The target is acetolactate synthase from Paracoccaceae, possibly a single domain of it.

Target sequence: MAVPSGQAVSLQDVIWNVPGPEGMTLRFRFLAPGIAPGGGVDFDTASADMQHLCDSFALPRIAAQGPHPEQVIISMSDVAVAFGEAAPEATQYFEAFRIEDGACIWEIY

Starting minibinder: SKEEKEDKEMAKLVAEVMKKSKSKEDGVAEMYKIASKVKDADKAIRFAKAILKKIAGDKKLLRIFAYLLKSKSIGTDNQAVDIVFEIKKLLKQ

Predicted structure:
């Protein structure tokens, strides 16, 4: 699927209704081989791609499914990692978004 | 217990690295690099919590730590995200 950087991105899975400290979360987990060491896609570049994926991929699917989650997590991994398992050798990025007025809001930390 | 002894050692190491580093920012990055090499997910997260406890009063360091967590995840998906949300709460105080 297309992202601003042009890197290859594919959906690994979606994890619905995960309880979190700020309420229920929805996680869209992507594979992005380009974020591997030496792959040319650093975190700042990937962060823009993750915003785009929240806006263009996650939001339409949330709107179609009923009740909105409080938070959306978009993640990228250079290799497949099972949800709930640690993979210290994998490169993994994530961003968290709040959903407000039909938009993915990235908050500065 | 074994975990209590490990946690005391982690807190001591965090304090020593922060004291010896050229800057507090360098200290946070160095401690995170150490934590990121820990293979046991629960131990890695306890290490991250020791770092968080040390820097909880410094918003600049909290922002750096959140960036490190998002750009080099440690532990499991849920564990890393939970720490970032705790940082978010601290930044809003």
């Amino acid at each position: 699927m297309a992202v601003p950087s042009g890197q290859a991105v594919s959906l690994q899975d979606v994890i619905w209704n995960v309880p979190g400290p700020e309420g229920m979360t929805l996680r869209f987990r992507f594979l992005a081989p380009g974020i591997a060491p030496g792959g040319g896609v650093d975190f700042d570049t990937a962060s823009a791609d993750m915003q785009h994926l929240c806006d263009s991929f996650a939001l339409p699917r949330i709107a179609a499914q009923g009740p909105h989650p409080e938070q959306v997590i978009i993640s990228m991994s250079d290799v497949a990692v099972a949800f709930g398992e640690a993979a210290p050798e994998a490169t993994q990025y994530f961003e968290a978004f709040r959903i407000e007025d039909g938009a993915c809001i990235w908050e500065i930390y | 217990s074994k975990e209590e002894k490990e946690d005391k050692e982690m807190a001591k190491l965090v304090a020593e690295v922060m004291k010896k580093s050229k800057s507090k920012e360098d200290g946070v990055a160095e401690m995170y690099k150490i934590a990121s090499k820990v293979k046991d997910a629960d131990k890695a997260i306890r290490f991250a919590k020791a770092i968080l406890k040390k820097i909880a009063g410094d918003k600049k360091l909290l922002r750096i730590f959140a960036y490190l967590l998002k750009s080099k995840s440690i532990g499991t998906d849920n564990q890393a995200v939970d720490i970032v949300f705790e940082i978010k709460k601290l930044l809003k105080q």

All structures and binding effects described here were computed rather than measured.

## Mutant 1: G75L/F85K

The binder's loop residue Gly75 grazed target Glu85 and Ala86, while its Phe85, in helix 5, packed against target Pro21, Gln71, Ile73 and Ala96. Predicted binding was weaker, and the starting sequence remained the working design. Leu75 only brushed Ala86, and Lys85 traded the packing for a hydrogen bond to target Thr25. Charge may suit this largely nonpolar patch poorly, though either replacement could be responsible.

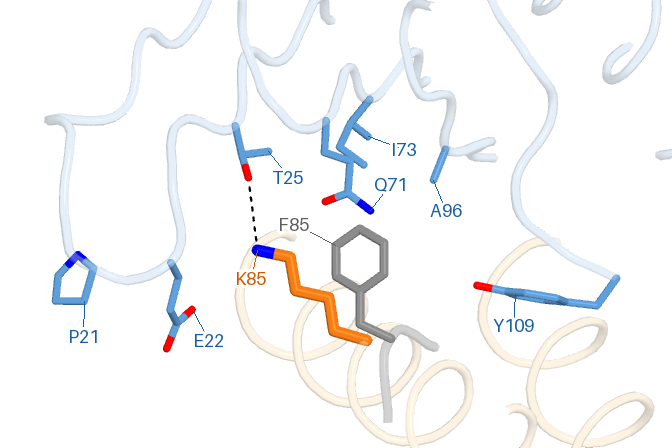
F85K near target Pro21, Thr25 and Ile73, with the old side chain gray, the new one orange and target residues blue. Each close-up shows one of several predicted models, with close polar atoms joined by dashes; the text counts only contacts that most of the models share.

## Mutant 2: F85Y

This replacement added a hydroxyl to the binder ring lying on target Pro21 and Ile73. It was predicted to be neutral and was not kept. Tyr85 packed on target Pro21, Glu22 and Gln71 and hydrogen-bonded to Gln71, perhaps offsetting the loss of Ile73 and Ala96.

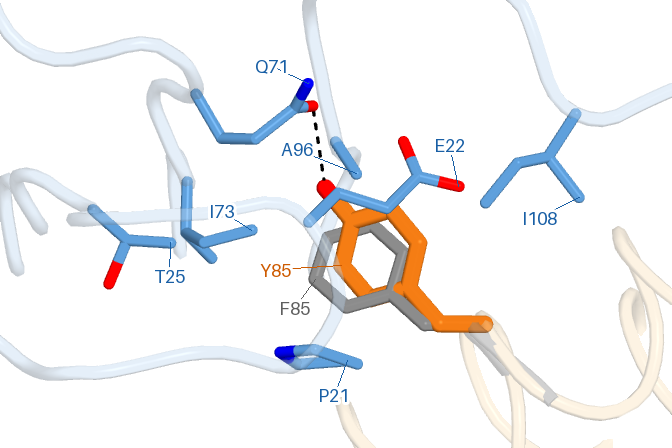
F85Y with target Pro21, Glu22 and Gln71.

## Mutant 3: F85N/K89R

Binder Phe85 was replaced along with Lys89, which only skimmed target Glu22. Predicted binding hardly changed, and the working design stood. Asn85 touched Glu22 and hydrogen-bonded to target Gln71, while Arg89 formed a salt bridge with Glu22. These polar contacts may have compensated for the missing ring.

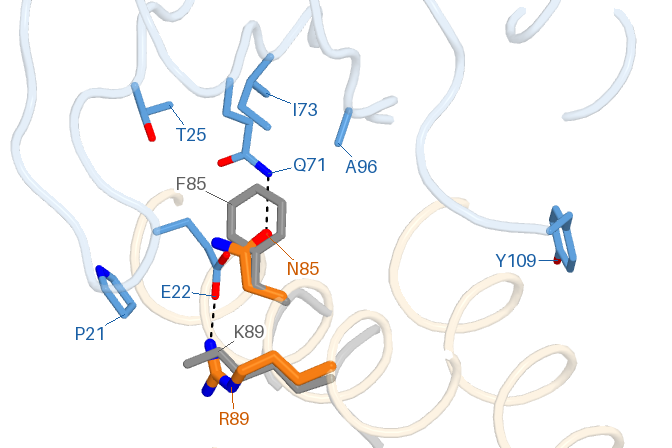
F85N/K89R with target Glu22 and Gln71.

## Mutant 4: Y67M/S71L

In binder helix 4, Tyr67 and Ser71 both rested on target Phe43, and Tyr67 hydrogen-bonded to target Asp44. The pair was expected to reduce affinity sharply and was dropped. Both new residues still touched Phe43, but the Asp44 bond disappeared, as did binder Ala80's contact with target Phe94. Leucine may have been too bulky for the serine's place.

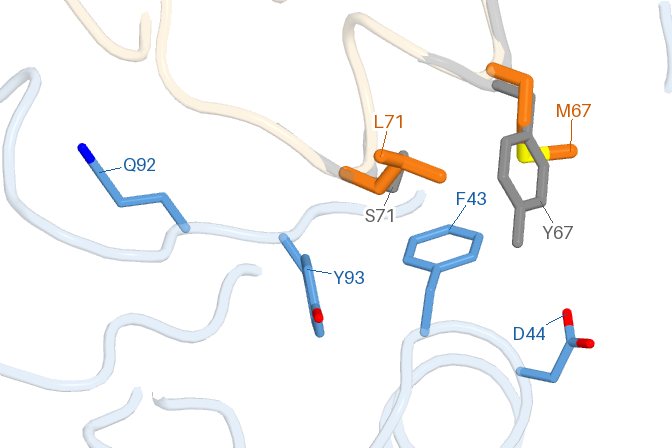
Y67M/S71L with target Phe43 and Asp44.

## Mutant 5: D77E/K88Q

In binder helix 5, Asp77 made a salt bridge with target Arg29, a backbone hydrogen bond to Arg27 and contact with Phe83. Binder Lys88 paired with target Glu22 and Glu107 and lay against Tyr109. The predicted effect was positive, and this mutant became the working design.

Glu77 gave up the Arg27 bond but kept the salt bridge and Phe83, adding packing on Arg29 and a hydrogen bond to target Ser75. Gln88 hydrogen-bonded to target Gln71 and packed on Glu107 and Ile108. Glutamate's longer reach plausibly helped, but neither replacement was tested alone.

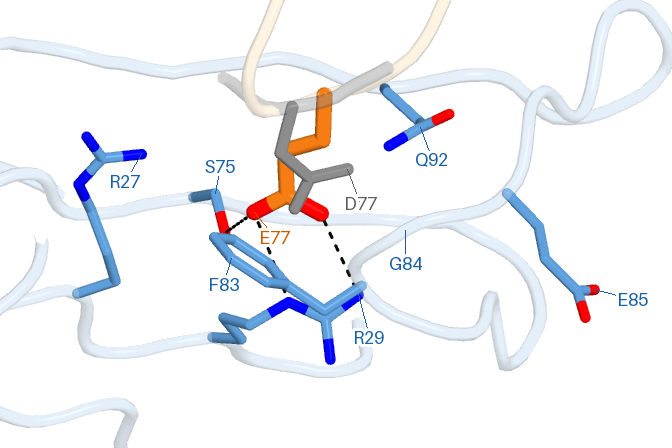
D77E with target Arg27, Arg29, Ser75 and Phe83.

## Mutant 6: K70Q/F85N

Binder Lys70, in helix 4, packed on target Phe43, Phe94 and Glu95, with a backbone-to-backbone hydrogen bond to Phe94 and a salt bridge to Glu95. Binder Phe85 now covered target Pro21, Thr25, Gln71 and Ile73. The replacements were expected to hurt and were discarded. Gln70 hydrogen-bonded to target Trp106 but lost Glu95, and Asn85 made only a hydrogen bond to Gln71. The missing salt bridge was a likely cost, although Asn85 also lacked its earlier companion, Arg89.

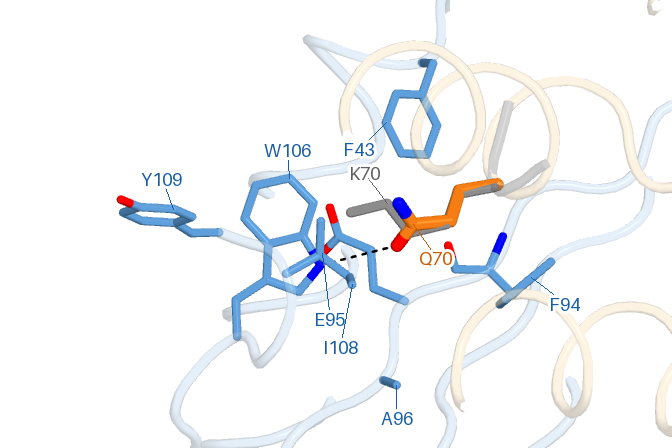
K70Q with target Phe94, Glu95 and Trp106.

## Mutant 7: K70E/L91T

This mutant reversed the charge of binder Lys70, the partner of target Glu95, and replaced binder Leu91, which grazed target Ile108. The predicted effect was negative, so the working design stayed. Glu70 preserved the packing and backbone bond but sat close to Glu95, probably repelling it. Thr91 made no lasting contact.

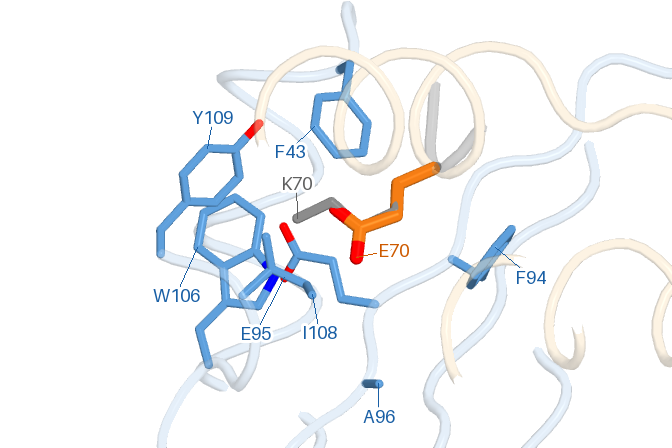
K70E with target Phe43, Phe94 and Glu95.

## Mutant 8: Y67W

Binder Tyr67, which contacted target Phe43 and Asp44, became a larger aromatic. Predicted binding was essentially unchanged, and the replacement was set aside. Trp67 kept Phe43 without bonding to Asp44, suggesting that this hydrogen bond was dispensable, or that the broader ring made up for it.

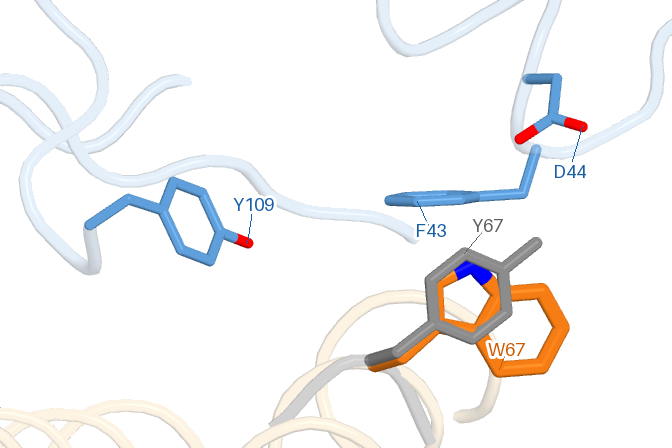
Y67W with target Phe43 and Asp44.

## Mutant 9: K70I/K92N

Both binder lysines formed salt bridges, Lys70 with target Glu95 and Lys92, in helix 5, with target Glu107. Replacing them was predicted to be strongly deleterious, and neither change was kept. Ile70 held the backbone bond and packed on target Phe43, Phe94 and Trp106, while Asn92 had no stable partner. Nonpolar contact apparently could not replace the charge pairing.

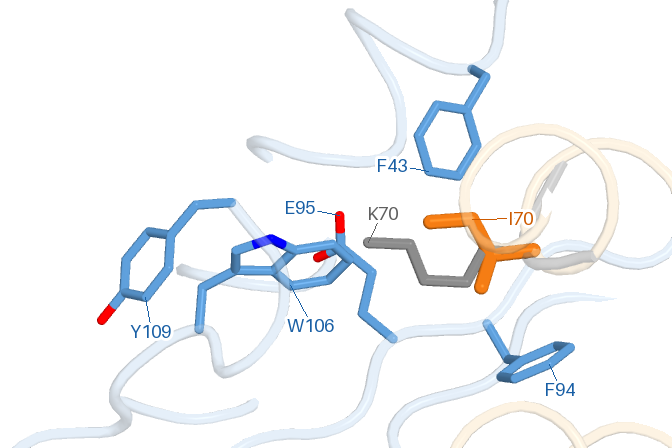
K70I with target Phe94, Glu95 and Trp106.

## Mutant 10: S71M/Q88Y

Binder Ser71 touched target Phe43, and binder Gln88 hydrogen-bonded to target Gln71 and packed on Glu107 and Ile108. Predicted binding was much weaker, leaving the working design in place. Met71 reached target Tyr93 as well as Phe43, and Tyr88 lay on target Glu107 and Tyr109 without the hydrogen bond. That loss, or crowding at binder position 71, could explain the result.

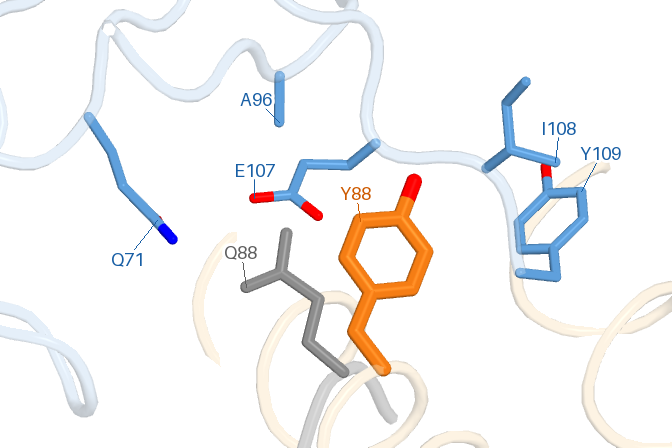
Q88Y with target Gln71, Glu107 and Tyr109.

## Mutant 11: Y67R

Arginine took the place of binder Tyr67, beside target Phe43 and Asp44. It was expected to enhance affinity and entered the working design. Arg67 still packed on Phe43 and now formed a salt bridge with Asp44, the likely source of the gain. Nearby, binder Ser71 reached target Tyr93, and binder Ser73 hydrogen-bonded to target Gln92 and the Ala90 backbone.

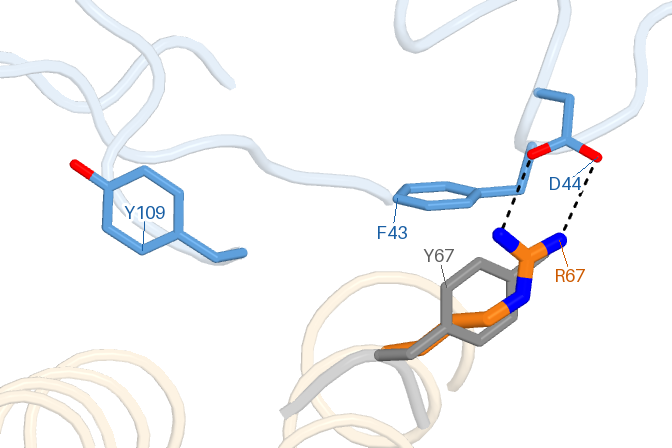
Y67R with target Phe43 and Asp44.

## Mutant 12: K70Y/S71V

Binder Lys70 paired with target Glu95, and neighboring Ser71 touched target Phe43 and Tyr93. The predicted effect was strongly negative, and the mutant was abandoned. Tyr70 spread onto target Trp106 and Ile108 but could not form the salt bridge, and Val71 retained only Phe43. Binder Arg63 and Ser73 also lost their hydrogen bonds to the target, suggesting that the added bulk disturbed the seating of helix 4.

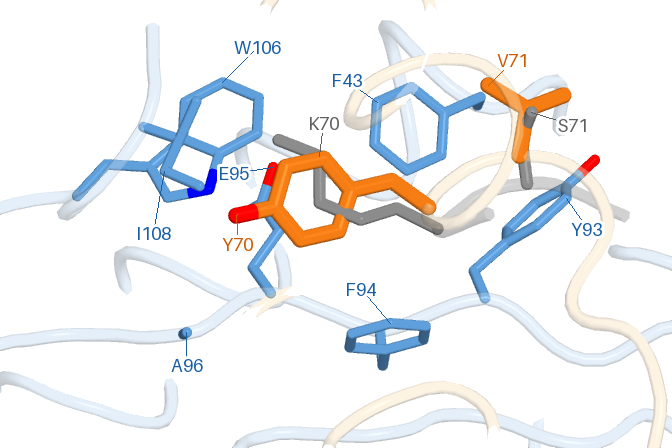
K70Y/S71V with target Phe43, Tyr93, Glu95 and Trp106.

## Mutant 13: E77G

This replacement removed the binder side chain paired with target Arg29. It was predicted to be deleterious and was not adopted. Gly77 merely brushed target Arg27. The lost salt bridge probably mattered, and glycine may also have loosened helix 5.

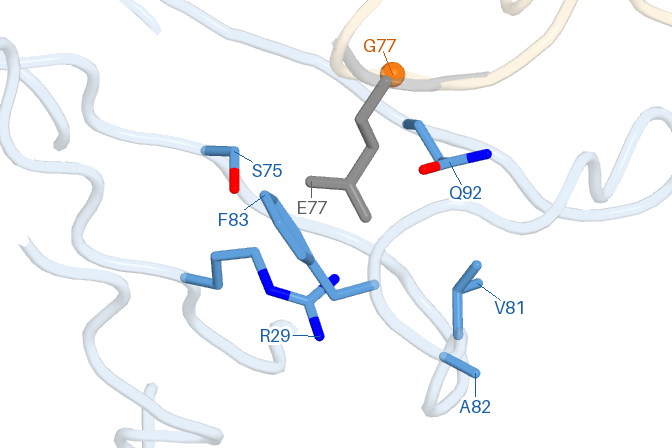
E77G with target Arg29, Ser75 and Phe83.

## Mutant 14: S73N/F85L

The binder's loop residue Ser73 hydrogen-bonded to target Gln92 and the Ala90 backbone, while binder Phe85 covered target Pro21, Thr25, Gln71 and Ile73. Predicted binding was stronger, and both replacements joined the working design. Asn73 bonded to the backbones of target Ala87 and Ala90 and packed on Gln92, whereas Leu85 touched only Pro21. The amide's hold on the target loop may have supplied the gain, though the two effects were not separated.

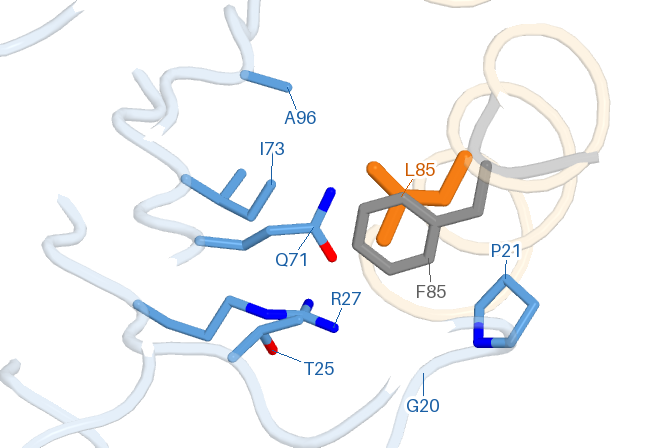
F85L with target Pro21, Thr25, Gln71 and Ile73.

## Mutant 15: R63H/L85P

Binder Arg63, in helix 4, packed on target Tyr109 and hydrogen-bonded to its backbone, and binder Leu85 rested on target Pro21. The pair was expected to hurt and was not carried forward. His63 preserved both interactions, and Pro85 touched Pro21 and Glu22, so these contacts did not explain the decline. Proline may have distorted helix 5, where Glu77 lost its bond to target Ser75.

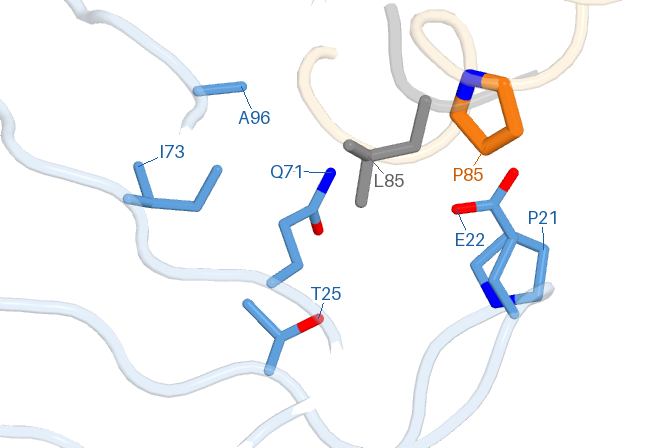
L85P with target Pro21 and Glu22.

## Mutant 16: A80W

Binder Ala80, in helix 5, sat against target Phe94. Tryptophan there was expected to reduce affinity greatly, and the working design was retained. Trp80 touched target Gln92, Tyr93 and Phe94, but binder Arg67 lost target Phe43 and Asp44, and binder Lys70 lost its backbone bond to Phe94. The large ring probably pushed helix 4 out of position.

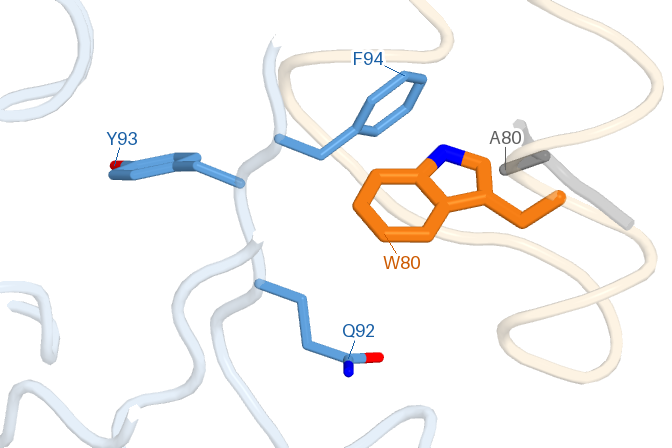
A80W with target Gln92, Tyr93 and Phe94.

## Final design

The best design was mutant 14, carrying Y67R/S73N/D77E/F85L/K88Q, with predicted binding far stronger than at the start.

Final sequence: SKEEKEDKEMAKLVAEVMKKSKSKEDGVAEMYKIASKVKDADKAIRFAKAILKKIAGDKKLLRIFARLLKSKNIGTENQAVDIVLEIQKLLKQ

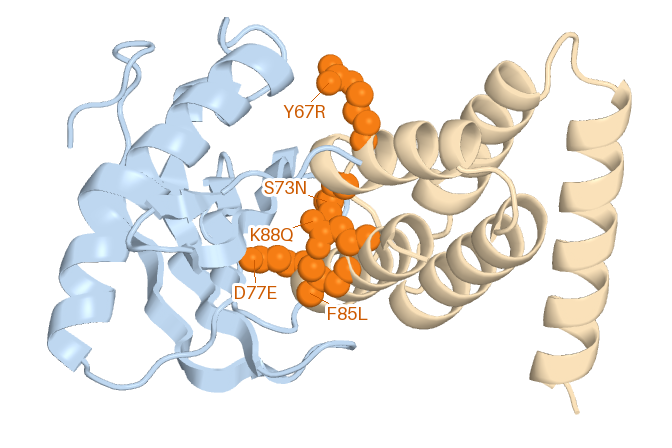
The final complex, with the target pale blue, the binder pale orange and side chains that differ from the start as orange spheres.

## What the target wants

The predictions favored matched charges around a snug nonpolar center. Single replacements supported arginine at binder position 67, facing target Asp44, and an acidic residue at 77, facing target Arg29. Lysine at 70 also appeared important for pairing with target Glu95: every mutant lacking it had weaker predicted binding, although each carried a second replacement.

Binder Ala80, Val81 and Val84 covered target Phe94, while binder Arg63 and Gln88 hydrogen-bonded to target Tyr109. Asparagine at binder position 73 suited the target's loop backbone, and lysine at 92 paired with target Glu22 and Glu107. Binder position 85 was more permissive, accepting phenylalanine, tyrosine or, alongside Asn73, leucine.

The predictions argued against tryptophan at binder position 80 and glycine at 77. On evidence from paired replacements only, they also disfavored larger nonpolar residues at 71, tyrosine at 88, and lysine or proline at 85. Extra contact did not pay when it came at the expense of salt bridges or backbone hydrogen bonds.